Changing an antibody Fv against an HPr domain-containing protein

A lone proline, in a loop just beyond a helix, marks this largely helical site on an HPr domain-containing protein from Gammaproteobacteria. The binder is an antibody Fv. No design here has been made or tested; structures and outcomes alike are computed.

Target: MLERDLQITHPLGLHAQASAKVVQTLTPFACQAFLMAKGREVNAKSIMGVMLLAAGPGTTVRARIDGDDEELAMAALVALFEKGF

Starting Fv: VH: DVQLQESGPSLVKPSQTLSLTCSVTGDSIAEGFWSWIRKFPGNRLEYMGYVADFDITFYNPSLKSRISITRDTSKNQYYLDLNSVTTEDTATYYCANLAQDYWGQGTLVTVSA VL: DIVLTQSPATLSVTPGNSVSLSCRASQSISKFLHWYQQKSHESPRLLIKYASKRESGIPSRFRGRGRGTRFRLSINSVETEDFGMYFCQQSYDDPQTFGGGTKLEIK

A model of the two together, with the target as the first chain:
């Protein structure tokens, strides 16, 4: 199980297109993946879940990834956040 | 037991719109990323775009003004429209879901006067 | 767009021998490189995801390695069903892109 704090740098925050990219990036992995912010935890493999997080620019989002492929999945998610989606 | 099947014309004239249908059986298109990919003569592959949950789309910027990908979840079909085609759009067109490694058989579309 | 350069364009091999195919990216793509096989008149089939993880049902003679900008696909003891086209594909940045392919053919 891995946890990591990630920063949202996109000026529109975790908007619909960014949410889709998060899901697209994580869906191929077998592990479970969750994003947490503002006291809310959502399934990171659900577009609706990720959009409901409503994370704006500058928000710190905590990712929790657990499974056999967790290290590669976390690396993928970190790369996506770092390049701004 | 999941099948993707492309259908549509095999010949389109320049300046017309290329329209294809992907019929999906064995899985619902309501969720996931449903893509179009084309293979040019000479074996070059191009990712064209997708439609996903809530009709969220992505289009390759090289095609952005010409491409539309839509879906009809009640028919479990999704569609490609490519406007203003030229002979350079001649290719084999695949519908695909890369995350699941689902591919259609491909359909050759020739753009010729 | 991230350019993937595959080499060689064609590999001729006698069944039983081993081969190695190269894919080079125009910028670092970490491990977000995937390998597909496409035989004549067939759809592509995923062989290797994330540089080194074999897809379910793919024989162990297929092995992937690499990270960053340089990746290789090895096929140990090539079998007759292995002849066809091989493509690398990156999922690091949009648009996703494919390499130009390597044709594996019988010598």
């Amino acid at each position: 199980m891995l946890e990591r704090d990630l920063q949202i740098t996109h000026p529109l925050g975790l908007h619909a297109q960014a949410s889709a990219k998060v899901v697209q990036t994580l869906t191929p992995f077998a592990c479970q993946a969750f994003l947490m912010a503002k006291g809310r935890e959502v399934n990171a493999k659900s577009i609706m879940g990720v959009m409901l997080l409503a994370a704006g620019p500058g928000t710190t989002v905590r990712a929790r990834i657990d499974g056999d492929d967790e290290e590669l999945a976390m690396a993928a998610l970190v790369a996506l956040f770092e390049k701004g989606f | 037991d999941v099948q993707l099947q492309e259908s549509g014309p095999s010949l389109v004239k320049p300046s017309q719109t290329l329209s294809l249908t992907c019929s999906v059986t064995g899985d619902s298109i309501a969720e996931g990323f449903w893509s179009w990919i084309r293979k040019f003569p000479g074996n070059r592959l191009e990712y064209m775009g997708y439609v996903a949950d809530f009709d969220i789309t992505f289009y390759n910027p090289s095609l952005k003004s010409r491409i539309s990908i839509t879906r009809d979840t009640s028919k479990n079909q999704y569609y490609l429209d490519l406007n203003s085609v030229t002979t350079e759009d001649t290719a084999t067109y695949y519908c695909a879901n890369l995350a699941q490694d689902y591919w259609g058989q491909g359909t050759l579309v020739t753009v010729s006067a | 767009d991230i350019v993937l350069t595959q080499s060689p364009a064609t590999l001729s091999v006698t069944p039983g021998n081993s081969v190695s195919l190269s894919c080079r990216a125009s910028q670092s793509i970490s491990k977000f490189l995937h390998w597909y096989q496409q035989k004549s008149h067939e759809s592509p089939r995923l062989l290797i995801k994330y540089a080194s993880k074999r897809e379910s049902g793919i024989p162990s003679r297929f092995r992937g390695r690499g990270r960053g900008t340089r990746f290789r696909l090895s096929i140990n003891s090539v079998e007759t069903e292995d002849f066809g086209m091989y493509f690398c594909q990156q999922s690091y940045d949009d648009p996703q892109t494919f390499g130009g392919g390597t044709k594996l053919e019988i010598k």

Numbering runs sequentially along each chain, not by an antibody scheme. Binder residues are marked heavy or light, and unmarked residues belong to the target. Each round makes one substitution in the parent, the best design so far.

If heavy I56N is made, is the predicted binding stronger or weaker? Much weaker. In CDR-H2, the isoleucine rests against A16 and A20, whereas the asparagine variant has no reliable placement on the target. A polar amide is probably a poor partner for two alanine methyl groups.

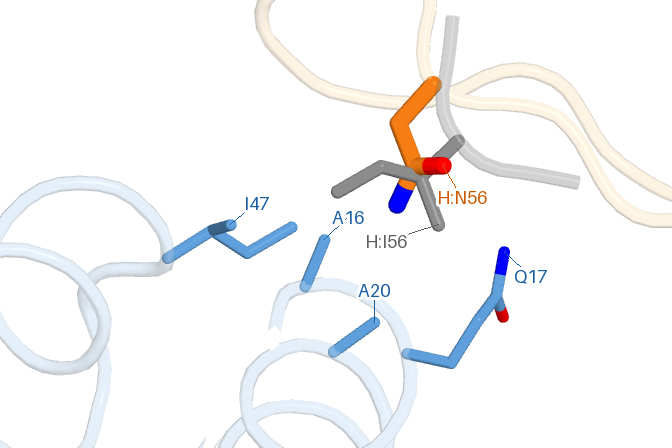
Heavy I56N near A16, Q17, A20 and I47, with the old side chain gray, the new one orange and target residues blue. These views use one predicted model apiece and draw its polar contacts as dashes; the description keeps to bonds found in a majority of the models.

What is the net effect of heavy F33H on modelled binding? A large loss. This CDR-H1 phenylalanine lies against A20, V23, Q24 and I47, a mostly nonpolar patch. Histidine leaves the complex uncertain, perhaps because its smaller, polar ring covers that patch poorly.

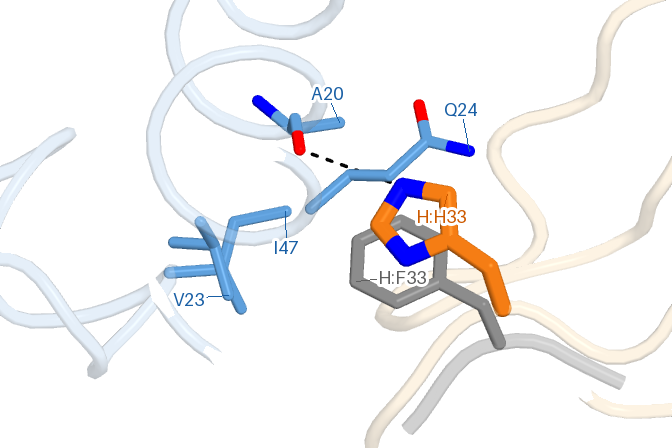
Heavy F33H with A20, V23, Q24 and I47.

With light Y50H swapped in, is the Fv expected to hold on any differently? Not really, so the parent stays. The CDR-L2 tyrosine touches P28, F29 and L72. Histidine keeps the last two, while light K49 gains a hydrogen bond to the P28 backbone, which may offset the lost contact.

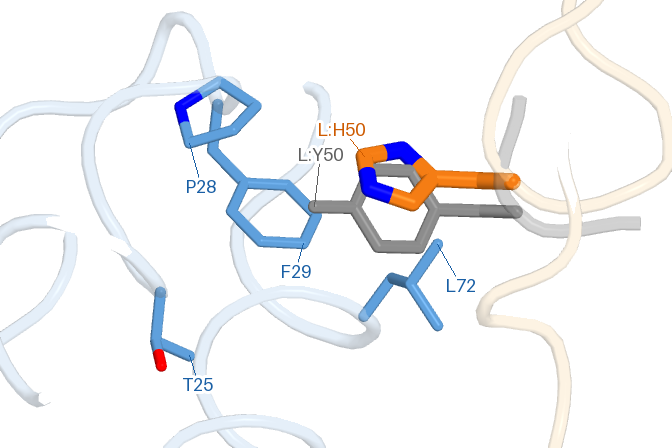
Light Y50H with T25, P28, F29 and L72.

A quick check on heavy I56V: predicted gain, loss or wash? A large loss. Valine only grazes A20 and I47 where isoleucine meets A16 and A20, and heavy F54 loses its contact with I47. Together with the asparagine result, this suggests that the position needs reach as well as nonpolar character.

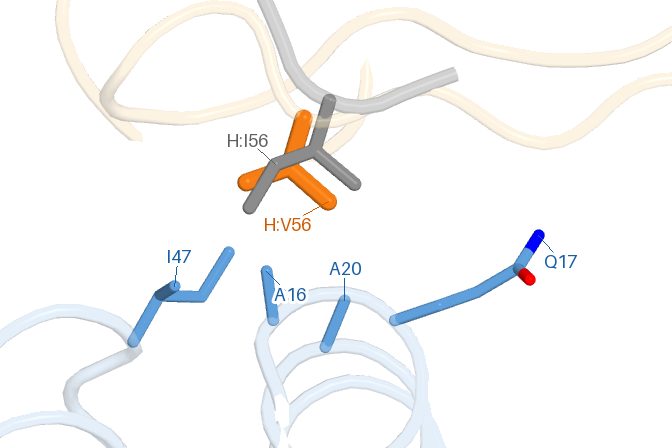
Heavy I56V with A16, Q17, A20 and I47.

Gain, loss or no change in computed binding from light Y50R? A steep loss. The ring against P28, F29 and L72 gives way to a long, charged side chain, and no dependable complex emerges. Arginine probably suits these nonpolar neighbors less well than a compact ring does.

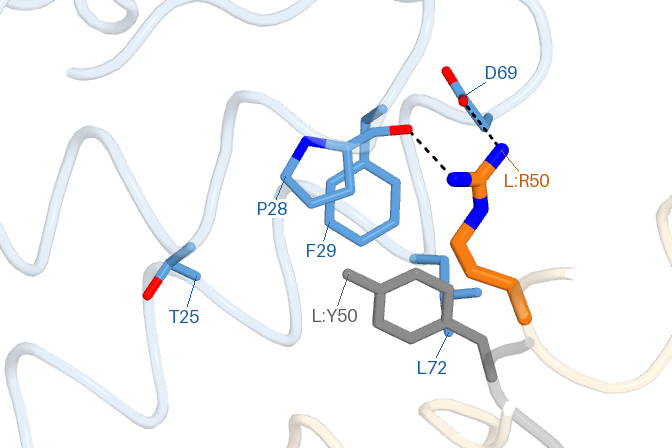
Light Y50R with T25, P28, F29, D69 and L72.

Would heavy F33Y make a stronger or weaker binder in the model? Far weaker. Tyrosine adds only a hydroxyl to the ring that meets A20, V23, Q24 and I47, yet the binding arrangement becomes uncertain. The hydroxyl may lack room or a hydrogen-bonding partner.

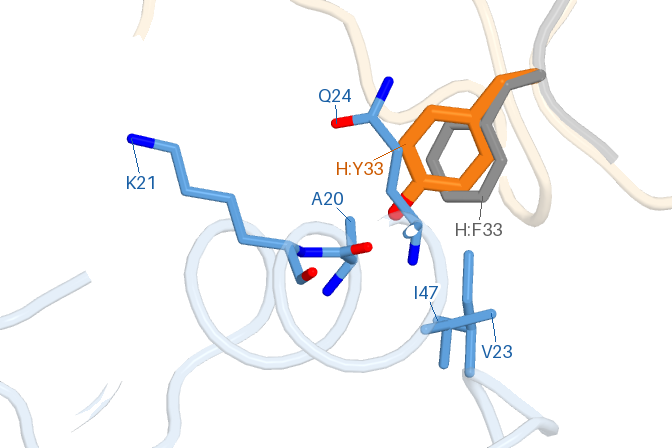
Heavy F33Y laid onto the parent's pose, with A20, K21, V23, Q24 and I47.

What does heavy F33W do to predicted binding overall? It lowers it sharply. Tryptophan offers more aromatic surface to the patch around V23 and I47, but this variant also fails to settle on the target. The double ring may be too bulky for the space phenylalanine occupies.

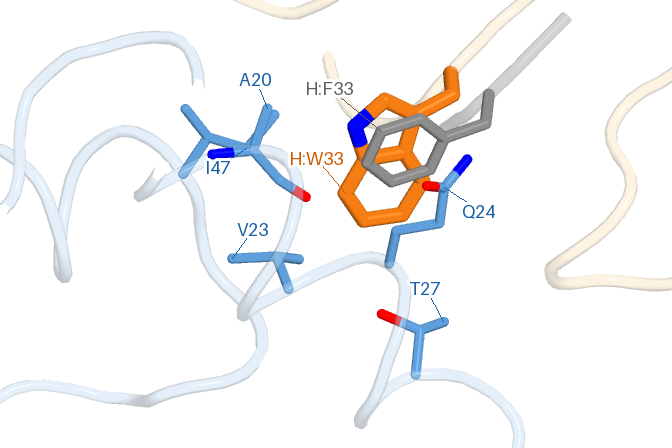
Heavy F33W with A20, V23, Q24, T27 and I47.

Does light Y50Q change the modelled grip on the target? Yes, it loosens it. Glutamine keeps F29 but gives up P28 and L72. Since histidine is tolerated here and neither glutamine nor arginine is, a flat ring seems to be what matters.

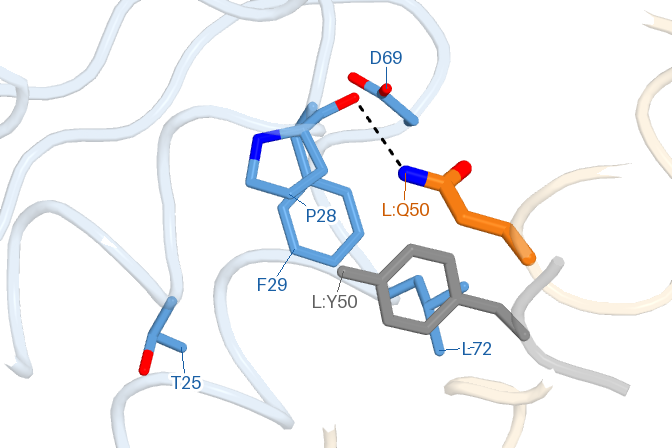
Light Y50Q with T25, P28, F29, D69 and L72.

Is heavy Y50F expected to be a gain, a loss or a wash? A large loss. This CDR-H2 tyrosine leans on Q24, and without its hydroxyl the Fv has no trustworthy position. The contacts do not explain why, as the hydroxyl shows no hydrogen bond to the target.

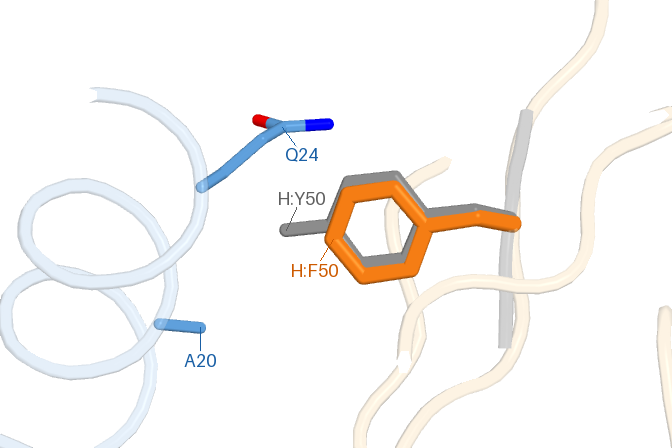
Heavy Y50F laid onto the parent's pose, with A20 and Q24.

Does light D93Y bring a predicted gain, loss or no change? A gain, and this variant becomes the parent. In CDR-L3, the aspartate's salt bridge with K83 gives way to a tyrosine lying against that lysine, whose long hydrocarbon stem can suit a ring.

Elsewhere, light F32 picks up T25, light Y50 hydrogen-bonds to the T25 backbone, and light K49 to the P28 backbone, while heavy F54 loses I47. The benefit may therefore come partly from a reseating of the light chain.

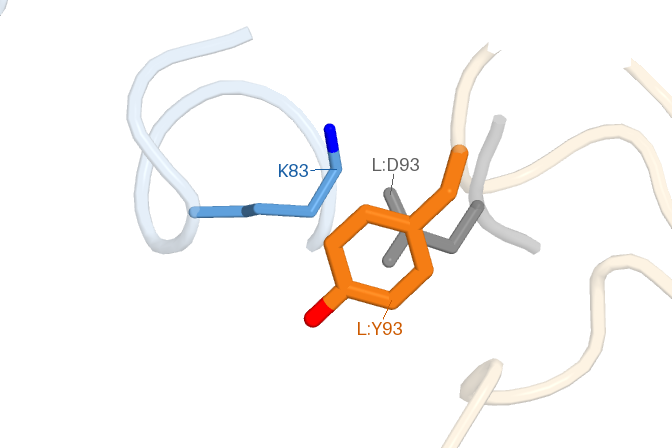
Light D93Y with K83.

If light S52R is made, does computed binding strengthen or weaken? It weakens greatly. The CDR-L2 serine just brushes L72, and arginine finds no lasting contact. Light K31 also loses L72, and light Y93 loses K83, suggesting that the large, charged side chain unsettles the wider interface.

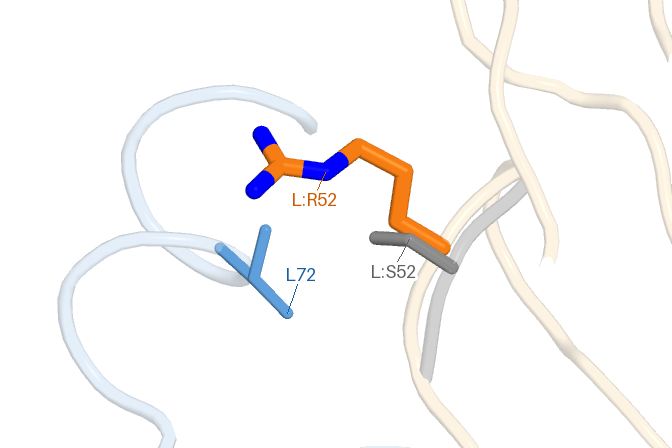
Light S52R with L72.

What is the net predicted effect of light Y92F? A gain, carried forward in the new parent. The CDR-L3 tyrosine hydrogen-bonds to the A79 backbone, and phenylalanine gives up that bond. It keeps the ring contacts with A79 and K83 and the main-chain hydrogen bond to K83, while light Y50 adds packing against T25. The ring appears to matter more than the hydroxyl, whose removal may allow a closer fit.

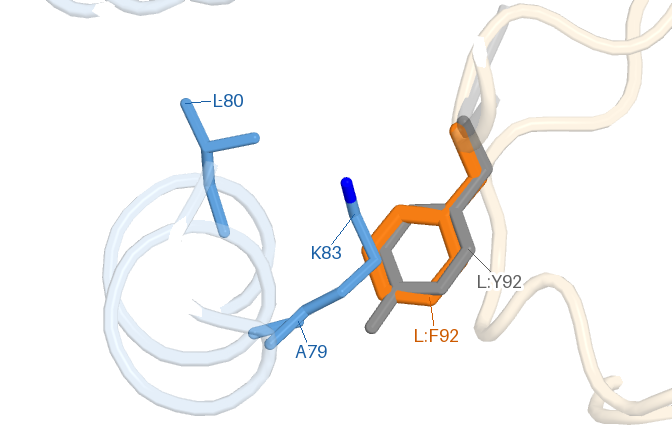
Light Y92F with A79, L80 and K83.

With heavy F33E swapped in, does the predicted hold change? Yes, it is far poorer. Glutamate replaces the ring against A20, V23, Q24 and I47, and no convincing complex results. Burying a charge there is likely costly, and the histidine, tyrosine and tryptophan results suggest that shape matters too.

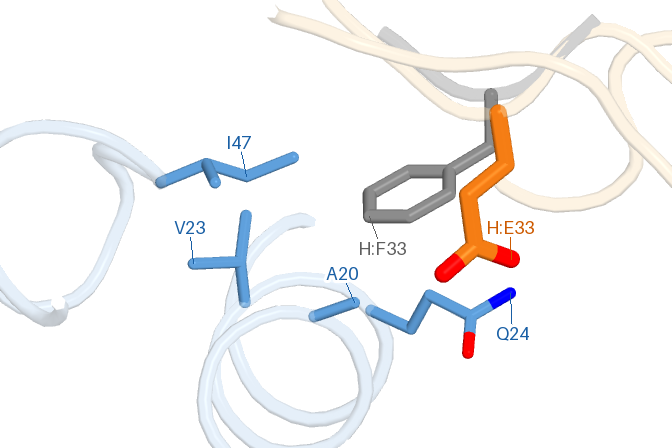
Heavy F33E laid onto the parent's pose, with A20, V23, Q24 and I47.

A quick check on light F32N: gain, loss or wash in the model? A severe loss. This CDR-L1 phenylalanine spans T25 and A76, on separate helices. With asparagine the Fv sits differently, and the new side chain merely skims E41, outside the original site. The ring probably helps fix the Fv's orientation.

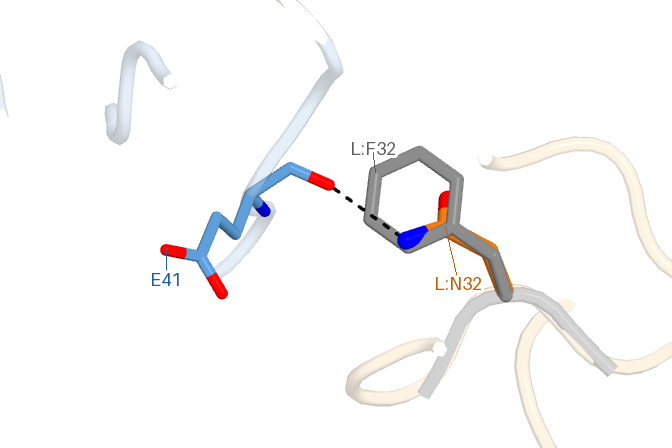
Light F32N near E41, with the parent laid onto the new pose.

Gain, loss or no change in expected binding from light S30D? A large loss. The CDR-L1 serine makes only glancing contact with A79, yet aspartate leaves the Fv's placement in doubt. So slight a contact explains little, though a charge beside a nonpolar helix face may be unwelcome.

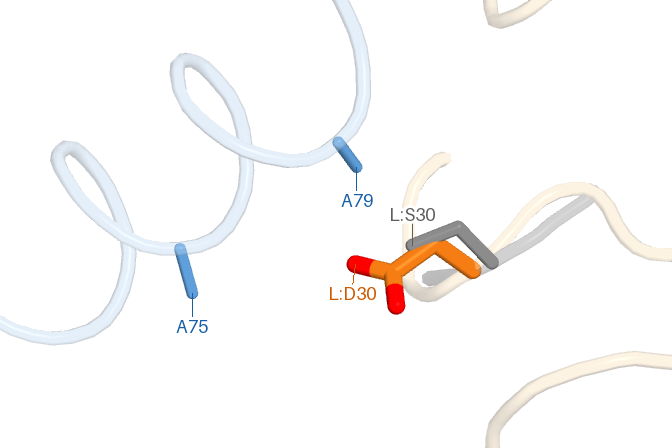
Light S30D laid onto the parent's pose, with A75 and A79.

Would light F92I give a stronger or weaker predicted binder? Much weaker. Phenylalanine lies along A79 and K83, whereas the isoleucine variant has no secure binding arrangement. Both tyrosine and phenylalanine fit here, so the position seems to need a flat ring rather than just any nonpolar group.

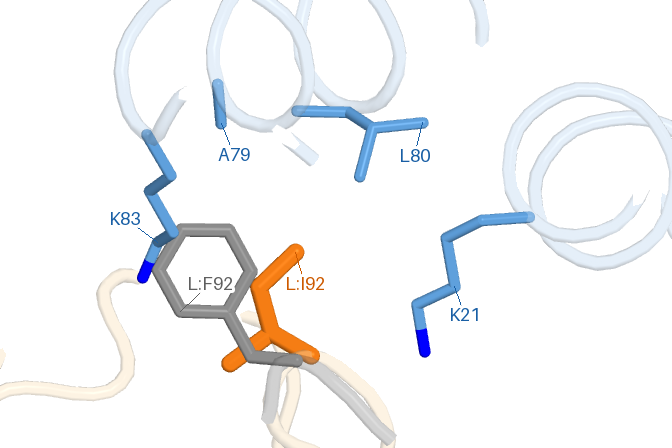
Light F92I with K21, A79, L80 and K83.

What is the net effect of light K31L on computed binding? A gain, and the substitution is kept. In CDR-L1, lysine touches L72 alone, while leucine reaches both L72 and A75. A branched, uncharged side chain plausibly matches this nonpolar stretch of helix better.

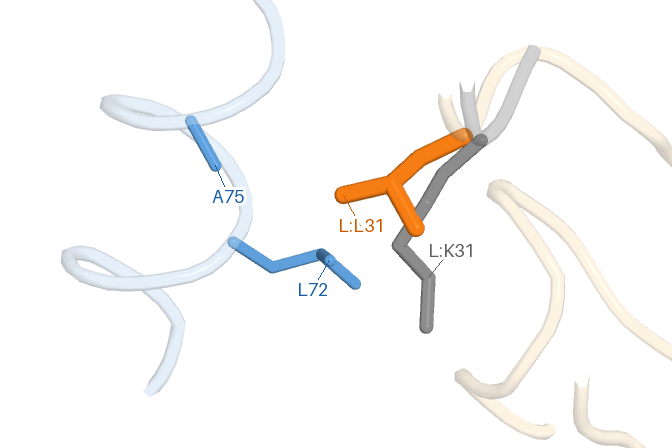
Light K31L with L72 and A75.

The best design overall combines light D93Y, Y92F and K31L with an unchanged heavy chain. It is predicted to bind far better than the starting Fv, and its modelled interface is confident.

Final Fv: VH: DVQLQESGPSLVKPSQTLSLTCSVTGDSIAEGFWSWIRKFPGNRLEYMGYVADFDITFYNPSLKSRISITRDTSKNQYYLDLNSVTTEDTATYYCANLAQDYWGQGTLVTVSA VL: DIVLTQSPATLSVTPGNSVSLSCRASQSISLFLHWYQQKSHESPRLLIKYASKRESGIPSRFRGRGRGTRFRLSINSVETEDFGMYFCQQSFYDPQTFGGGTKLEIK

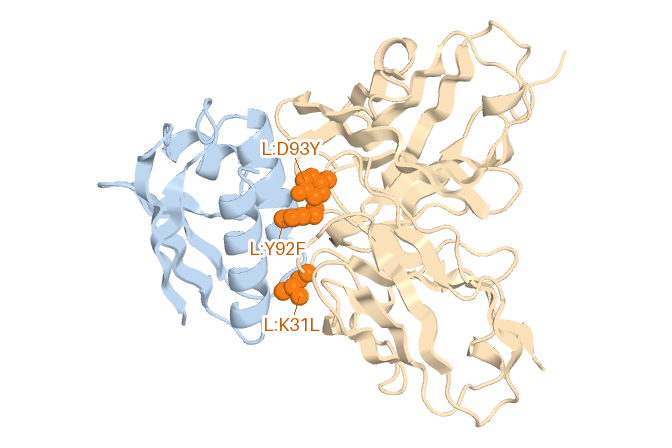
The whole final complex, with the target pale blue, the binder pale orange and side chains that differ from the start as orange spheres.

For this target, the predictions favor closely fitted rings and nonpolar side chains. On the heavy side, they favor phenylalanine at heavy 33 against A20, V23, Q24 and I47, along with isoleucine at heavy 56 and tyrosine at heavy 50. Heavy F54 covers I47, M48 and M51, though no round varies it.

On the light side, they favor leucine at light 31 for L72 and A75, phenylalanine at light 32 across T25 and A76, and a ring at light 50 beside F29 and L72. Around K83, they favor phenylalanine at light 92 and tyrosine at light 93, even at the cost of a hydrogen bond and a salt bridge. Polar contacts remain in the modelled interface, including light D94 with K21, light K49 with the P28 backbone and heavy T57 with Q17.

The predictions argue against swapping the rings at heavy 33 and light 32, 50 and 92 for non-aromatic side chains, shortening heavy 56 or making it polar, and replacing the serines at light 30 and 52 with charged residues. Even similar rings call for care, since every replacement tried at heavy 33 and heavy 50 sharply lowers predicted binding.